# A nanobody against the helix and strand of TusB

How can one binder satisfy both a greasy helix surface and the exposed backbone of a β-strand? The first calls for side chains that fit, the second for aligned hydrogen bonds. That is the problem posed by this site on TusB from Endozoicomonadaceae bacterium Pac_P3-11-1. All structures and binding effects here are computer predictions, untested at the bench.

The target sequence: MNTLHIVNKPGSPLALCQRAILPDDGILFIEDGVYCIKENLDDMKNLTQEQSIYCLKTDCQARGIVTIHPHISVIDYDIFVTLSCQYDQVISWF

The starting nanobody: QVQLVESGGGSVQAGGSLRLSCAASGVTGDPLVQGWFRQAPGKQREFVAAIQVRLGTPYYADSVKGRFTITRDNAKNTMYLQMDSLKPEDTAVYYCNALIQVSERLYLNYWGQGTQVTVSS

Predicted structure:
Amino acid sequence: MNTLHIVNKPGSPLALCQRAILPDDGILFIEDGVYCIKENLDDMKNLTQEQSIYCLKTDCQARGIVTIHPHISVIDYDIFVTLSCQYDQVISWF
Amino acid sequence: QVQLVESGGGSVQAGGSLRLSCAASGVTGDPLVQGWFRQAPGKQREFVAAIQVRLGTPYYADSVKGRFTITRDNAKNTMYLQMDSLKPEDTAVYYCNALIQVSERLYLNYWGQGTQVTVSS
Repeated sequence: MNTLHIVNKPGSPLALCQRAILPDDGILFIEDGVYCIKENLDDMKNLTQEQSIYCLKTDCQARGIVTIHPHISVIDYDIFVTLSCQYDQVISWF
Repeated sequence: QVQLVESGGGSVQAGGSLRLSCAASGVTGDPLVQGWFRQAPGKQREFVAAIQVRLGTPYYADSVKGRFTITRDNAKNTMYLQMDSLKPEDTAVYYCNALIQVSERLYLNYWGQGTQVTVSS
């Protein structure tokens, strides 16, 4: 049983997600959530242990995010669609 | 209770066409994404096609682009996969799925039981 968590902005949505995320879960940053990758090193420390971490390529490009931690998978929408079907459930933190 | 039921599978010769259907029942909200996956004997299940329900945007695996078309009839809660120019390598059990919102934050994946497609040379 595993969950894909989707976070669309920093702050409360990320904080709530971090309280719920389990080992073997995934987290996908979309929209303004991609800023979490750039600026939240402490938040990334809490997430880098056993979770798969993704961000949406178009949202990163639109926001000028070019330096991305090597642990983070940059995915397009095609991969997001197939990825969401590989988890038992998806939780949105918006 | 949400249920997905596939139909339309069968046997055809290479170059032929089939149309698969996936009817959803027991739905309390619109799916976010619906899709088709397939599994050939001895292989892992692979992505075939998906549709983002609200915008109607389709997505396809490279192996089926230009030959398969995914569509959805929102009024019937039914998704279709038109499969043209079929090849023996398309032989598999085809599964439909739907990612459906069940509460404010939670989406669940539902799967059908699968329908066999067999393409003979």

Numbering runs sequentially along each chain, with no antibody scheme. The target's helix spans Tyr77 to Cys85, and its strand Gln89 to Trp93. Every swap is made in the binder and compared with the baseline, the best design so far.

## CDR3 and the strand edge

The binder's Arg105 hydrogen-bonds with the target's Ser92 and leans on Trp93. Does R105I hold the target more firmly? No, about as firmly, the prediction says, and the baseline stands. Isoleucine keeps the backbone pairing with Ser92 and meets Ile91 instead of Trp93, suggesting that the charge is dispensable.

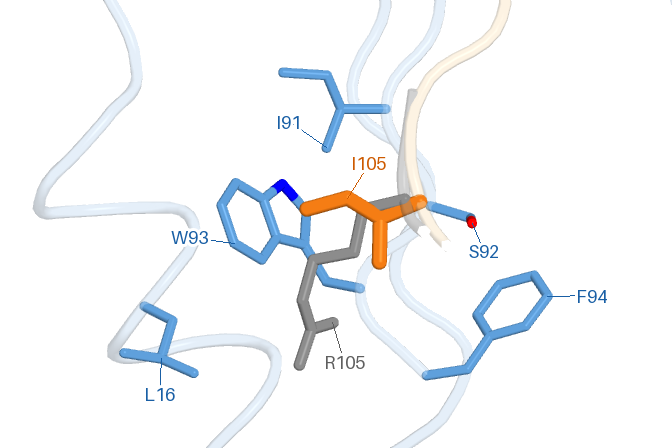
R105I near target Ile91, Ser92 and Trp93, with the old side chain gray, the new one orange and the target's residues blue. Each close-up shows one of several predicted models, with close polar atoms joined by dashes; the text follows the consensus of the predictions, so the two can differ.

The binder's Leu99 rests against the target's Val90. How would binding shift with L99V? It would likely weaken. Valine meets Ser84 and Cys85 instead, and is probably too short to reach the strand.

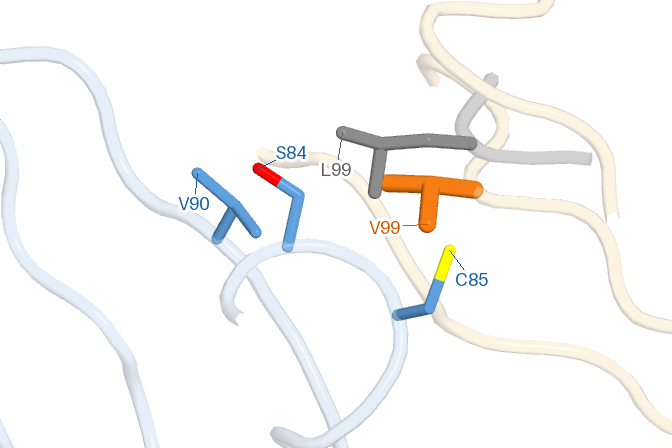
L99V with target Ser84, Cys85 and Val90.

In the binder, CDR2's Ala50 grazes the target's Val81, while Leu106 lies across Gln89 and Ile91. Does A50M with L106V compromise binding? Yes, predicted binding suffers. The complex cannot be placed reliably, so contacts explain nothing, and either swap could be responsible.

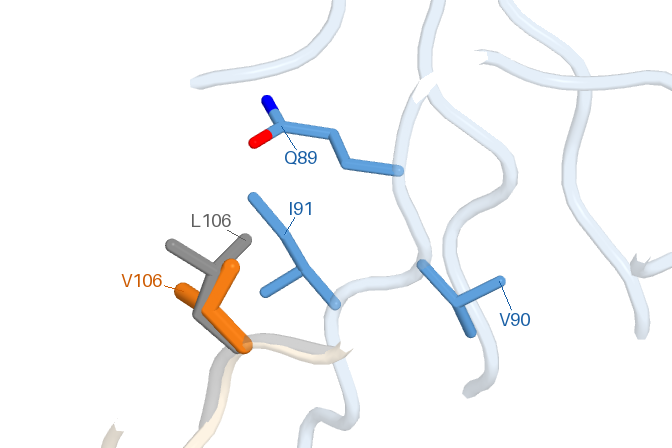
L106V with target Gln89, Val90 and Ile91.

The binder's Tyr107 pairs its backbone with the target's Val90 and covers that side chain. How does Y107I alter the interaction? The modelled interaction is diminished, and its geometry becomes uncertain. Perhaps the broad ring provides cover that isoleucine cannot.

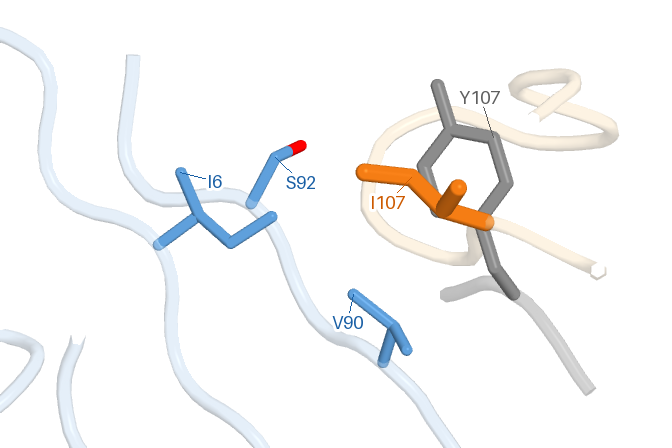
Y107I with target Ile6, Val90 and Ser92.

Both Leu99 and Tyr107 touch the target's Val90. After L99N and Y107N together, does binding go down? Yes, it is predicted to fall. No dependable arrangement emerges, though small polar amides would plausibly make poor partners for a valine.

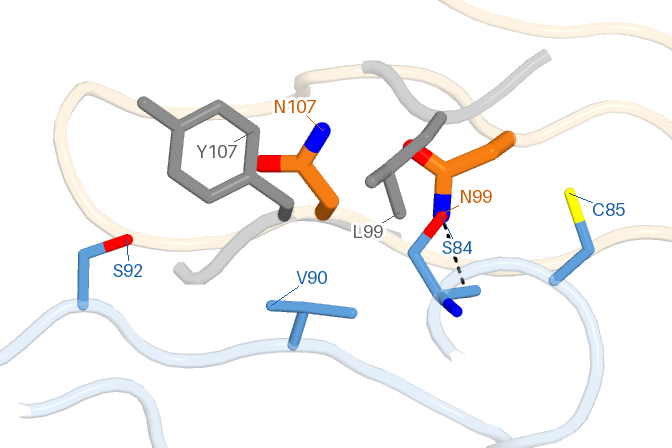
L99N and Y107N with target Ser84, Cys85, Val90 and Ser92.

## Side chains around the helix

Gln52, in the binder's CDR2, hydrogen-bonds to the target's Tyr77. Does Q52I give a firmer hold? Yes, far firmer by prediction, and this variant becomes the baseline. Isoleucine nestles against Tyr77, Phe80 and Val81, while the binder's Phe47 gains Val81 and its Leu55 gains Tyr77. Burying this greasy patch is probably worth much more than a hydrogen bond that water can also supply.

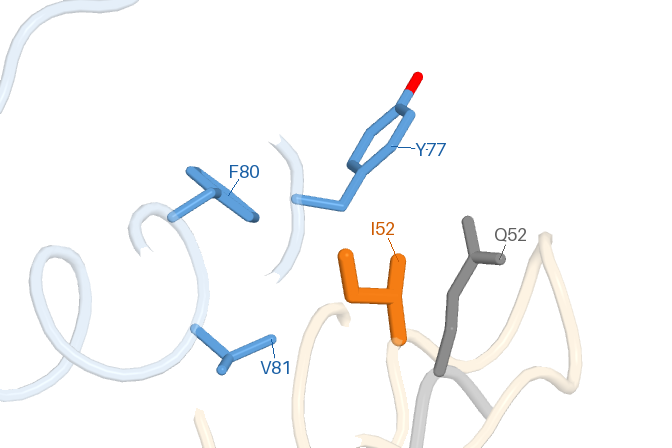
Q52I with target Tyr77, Phe80 and Val81.

Leu99 still rests on the target's Val90. What would L99S do to binding? It would likely weaken it greatly. Serine only brushes Ser84. The binder's Leu32 now meets Val90 and its Asn97 meets Cys85, but they apparently cannot replace leucine's bulk.

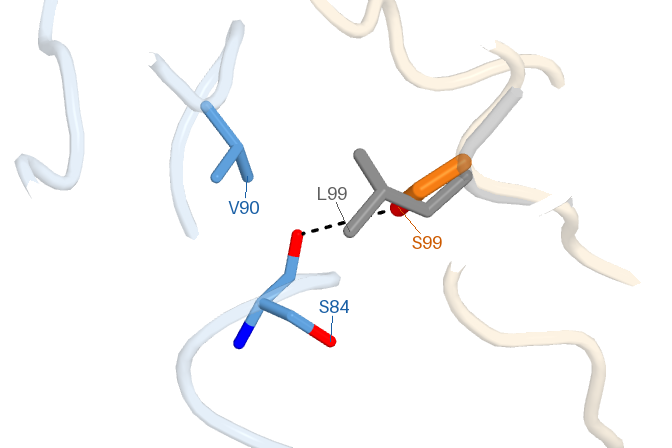
L99S with target Ser84 and Val90.

Val33, in the binder's CDR1, sits on the target's Phe80 and Val81. Is binding compromised by V33I? Yes, according to the model. Isoleucine keeps both partners, but elsewhere Phe47 loses the target's Thr82, Leu106 loses Ile91, and Asn109 loses its bond to the Tyr87 backbone. In this setting, the extra carbon may nudge the binder out of place.

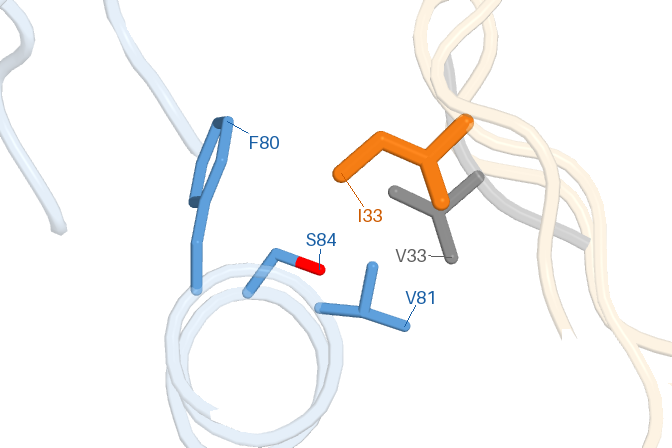
V33I with target Phe80, Val81 and Ser84.

## CDR3 from the helix end to the strand

The binder's Tyr107 lies on the target's Val90, and its Asn109 hydrogen-bonds to the backbone of Ser84 and Tyr87. How does Y107Q with N109Y change the interaction? It is predicted to diminish. Glutamine keeps Val90 and adds a bond to Ser92, while tyrosine bonds to Ser84 and touches Cys85. The bond to Tyr87 goes, as does Leu106's contact with Ile91. The new bonds seemingly fail to repay the losses, though neither swap can be singled out.

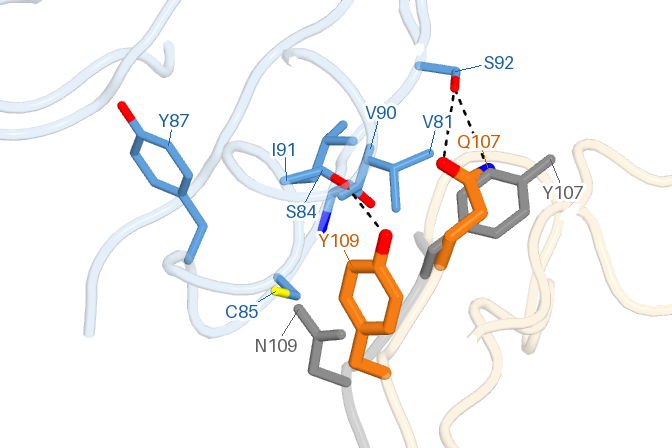
Y107Q and N109Y with target Ser84, Cys85, Tyr87, Val90 and Ser92.

Arg105 engages the target's Ser92 and Trp93, and Leu106 covers Gln89 and Ile91. With R105K and L106F, does binding drop? Yes, computed binding drops. Lysine still bonds to Ser92 but leaves Trp93, and phenylalanine keeps leucine's partners. Since isoleucine at 105 gave up Trp93 without evident cost, these contacts offer no clear explanation.

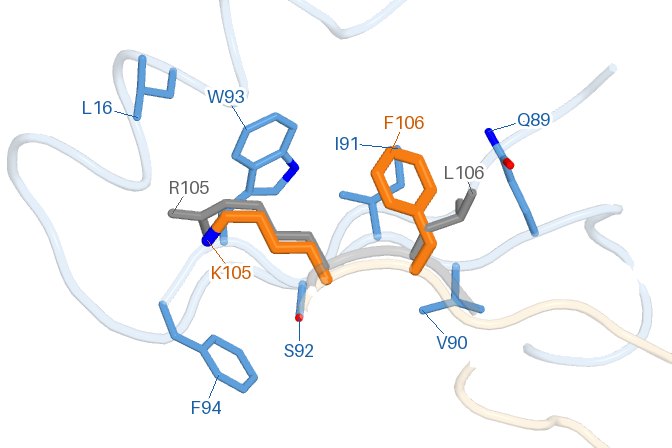
R105K and L106F with target Gln89, Ile91, Ser92 and Trp93.

## The helix face and its borders

Back at the binder's Val33, on the target's Phe80 and Val81, does V33F tighten the hold? No, the predicted hold is about the same, so valine stays. The ring meets Val81 and Ser84, and Asn109 gains Cys85. However, Ile52 loses Phe80 and Val81, and Tyr59 loses Asp78, so gains and losses may cancel.

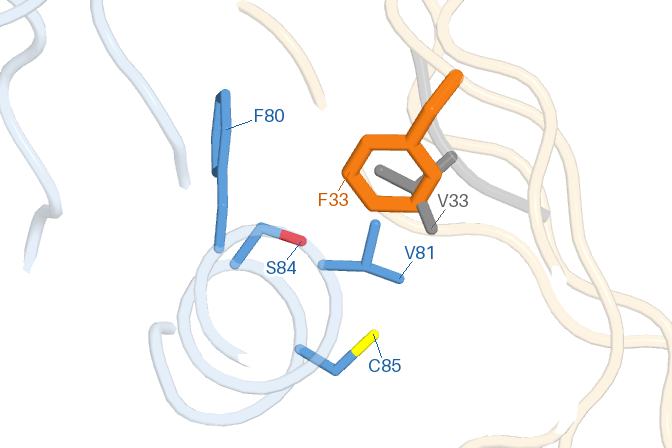
V33F with target Phe80, Val81, Ser84 and Cys85.

How would binding shift with L99N alone, replacing the leucine on the target's Val90? It would probably weaken. Asparagine hydrogen-bonds to Ser84 but abandons Val90, as valine and serine did. Polar contact with the helix seems a poor exchange for nonpolar contact with the strand.

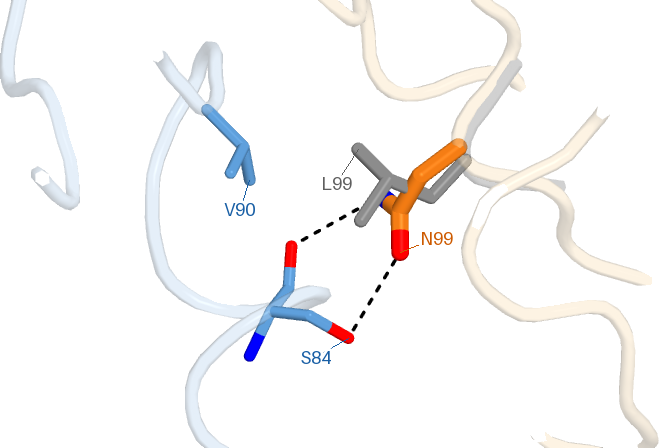
L99N with target Ser84 and Val90.

The binder's Leu55 touches the target's Tyr77, and Leu106 lies on Gln89 and Ile91. Does L55V with L106N compromise binding? Yes, modelled binding is weaker. Valine finds no lasting partner, and asparagine only skims the strand. The binder's Phe47 and Ala50 also lose Val81, and Ile52 loses Phe80. Both regions appear to loosen, so the blame cannot be divided.

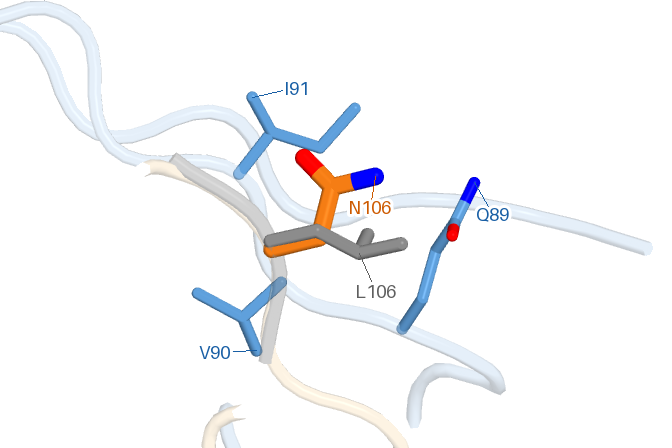
L106N with target Gln89, Val90 and Ile91.

Tyr59, in the binder's CDR2, spans the target's Tyr77, Asp78 and Val81. What does Y59V do to the interaction? The predicted interaction is enhanced, making this the baseline. Valine keeps Tyr77 and Asp78, while the binder's Phe37 gains Val81, Phe47 trades Thr82 for Asp78, and Arg54 reaches Phe94. Leu106 loses Ile91 and Asn109 loses its Tyr87 bond. The smaller side chain may let the binder settle differently against the helix.

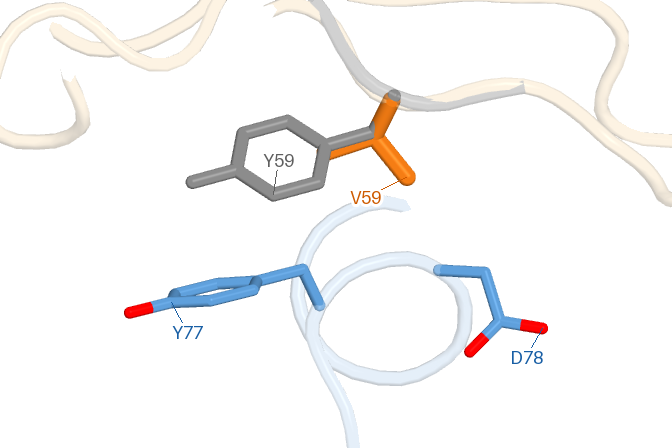
Y59V with target Tyr77 and Asp78, the old binder overlaid on the new pose.

## CDR3 beside Cys85 and Gln89

The binder's Asn97 grazes the target's Cys85, near Leu99 on Val90. After N97V and L99F, does binding go down? Yes, it is predicted to fall steeply. Valine meets Cys85, and phenylalanine touches Ser84, Cys85 and Val90, but Val59 loses Asp78 and Asn109 loses Cys85. Crowding is one possibility, although the contacts do not explain so large a drop or separate the swaps.

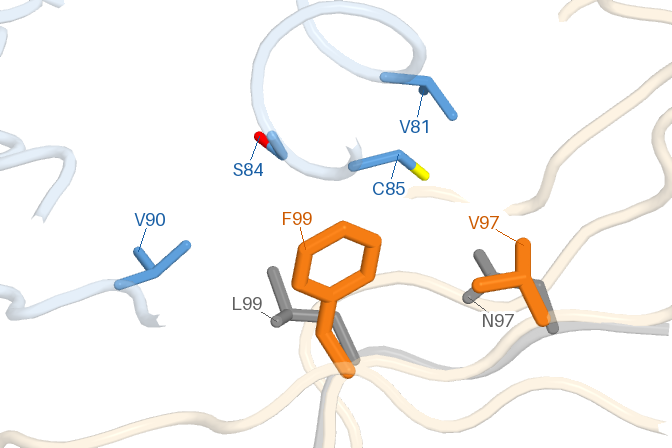
N97V and L99F with target Ser84, Cys85 and Val90.

Leu106 now leans on the target's Gln89. Is the hold firmer with L106D? No, it is expected to be far weaker. Aspartate leaves Gln89 and merely brushes Val90 and Ile91. A charge beside those nonpolar residues probably sheds water with nothing to compensate.

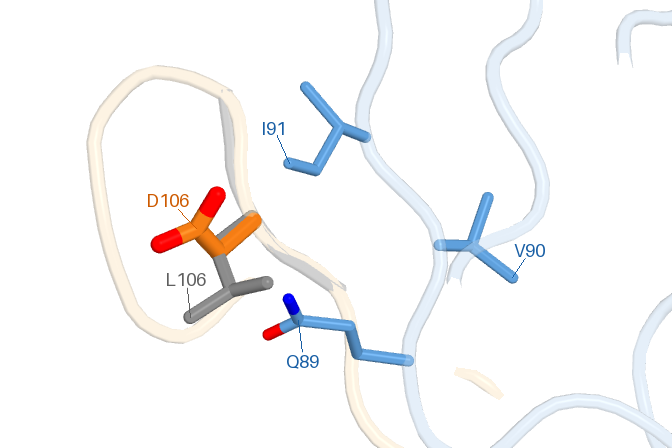
L106D with target Gln89, Val90 and Ile91.

## The neighbourhood of Tyr77 and Phe80

The binder's Ile52 contacts the target's Tyr77, Phe80 and Val81, while its Leu108 touches Gln89. How would I52V with L108F shift binding? It would likely weaken. Phenylalanine keeps Gln89, but valine retains only Phe80. That lost coverage is a plausible cause, though neither swap is tried alone.

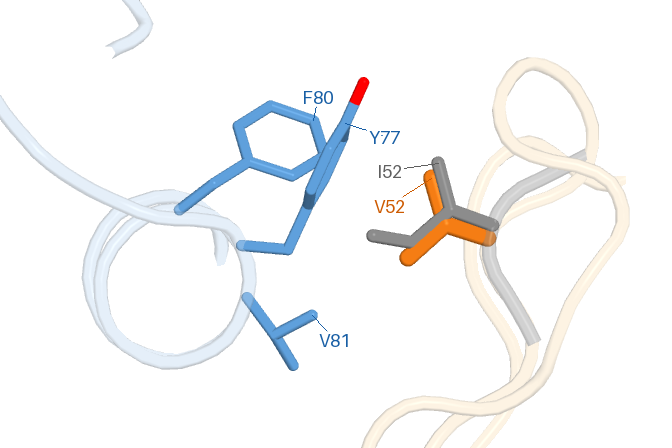
I52V with target Tyr77, Phe80 and Val81.

Leu55 still lies against the target's Tyr77. Does L55D compromise binding? Yes, severely in the prediction. Aspartate makes no stable contact, and the binder's Arg54 loses Phe94, although Phe47 regains Thr82. A short, charged side chain presumably prefers water to the tyrosine ring.

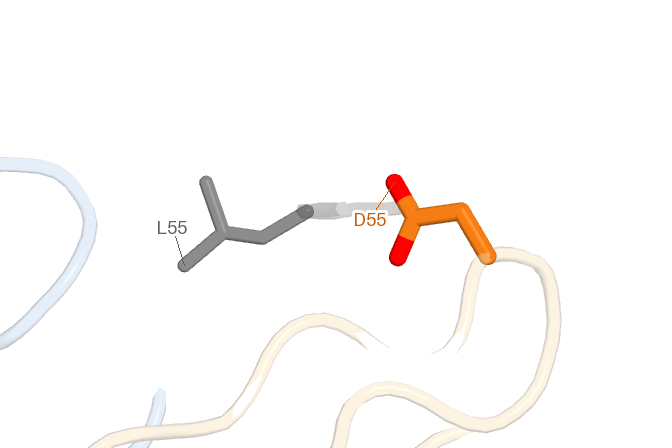
L55D, with the old binder overlaid on the new pose and no target residue near enough to draw.

Val33 sits on the target's Phe80 and Val81, and Leu55 on Tyr77. How do V33I and L55V together alter the interaction? The computed interaction is enhanced, and both swaps are kept. Each residue retains its partners, and Phe47 regains Thr82. Both swaps appeared in losing variants while the binder still had Tyr59, so their value probably depends on their neighbours. Neither can take the credit alone.

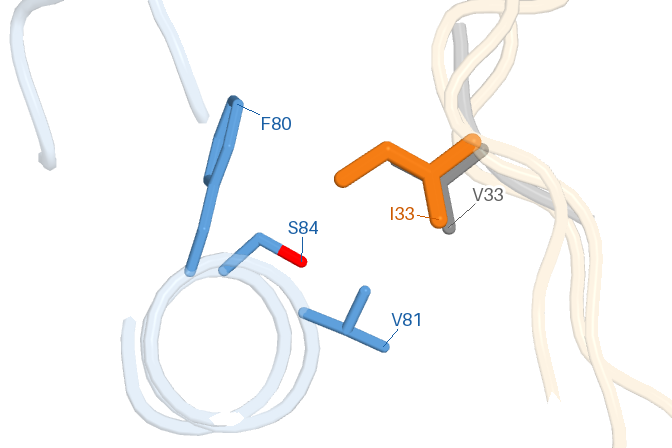
V33I with target Phe80, Val81 and Ser84.

## The whole interface

That last variant is the best overall. It carries V33I, Q52I, L55V and Y59V, has a confidently modelled interface, and is predicted to bind far better than the start.

Its sequence: QVQLVESGGGSVQAGGSLRLSCAASGVTGDPLIQGWFRQAPGKQREFVAAIIVRVGTPVYADSVKGRFTITRDNAKNTMYLQMDSLKPEDTAVYYCNALIQVSERLYLNYWGQGTQVTVSS

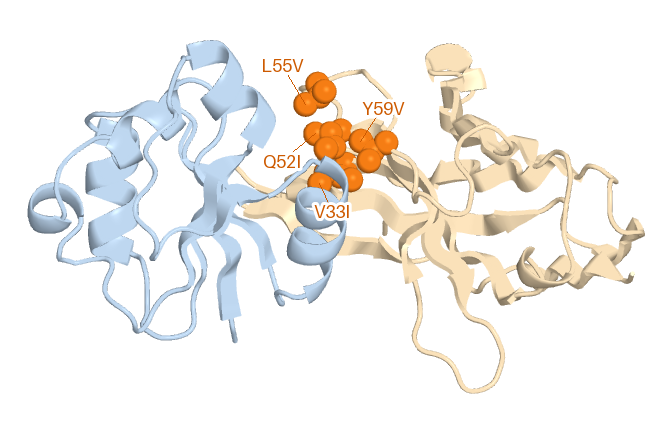
The final complex, with the target pale blue, the binder pale orange and the side chains that differ from the start as orange spheres.

So what does this target want? On its helix, the predictions favor medium-sized nonpolar side chains over Tyr77, Phe80 and Val81. Isoleucine at binder position 52 matters most clearly, supported by valine at 59 and the combination of Ile33 and Val55. The framework's Phe37, Phe47 and Trp111 extend the cover toward Cys85, and Arg54 adds a salt bridge to the target's Glu31, although their contributions are untested.

On the strand, the predictions favor backbone pairing from binder positions 105 and 107 to the target's Ser92 and Val90, with Leu99 and Tyr107 covering Val90. Leu106 and Leu108 lie beside Gln89, and Asn109 bonds to the Ser84 backbone. Position 105 accepts either arginine or isoleucine.

They disfavor aspartate at 55 or 106, smaller or polar residues at 99, and giving up the ring at 107. Added hydrogen bonds or bulk are no guarantee of better predicted binding, and a swap is best judged together with its neighbours.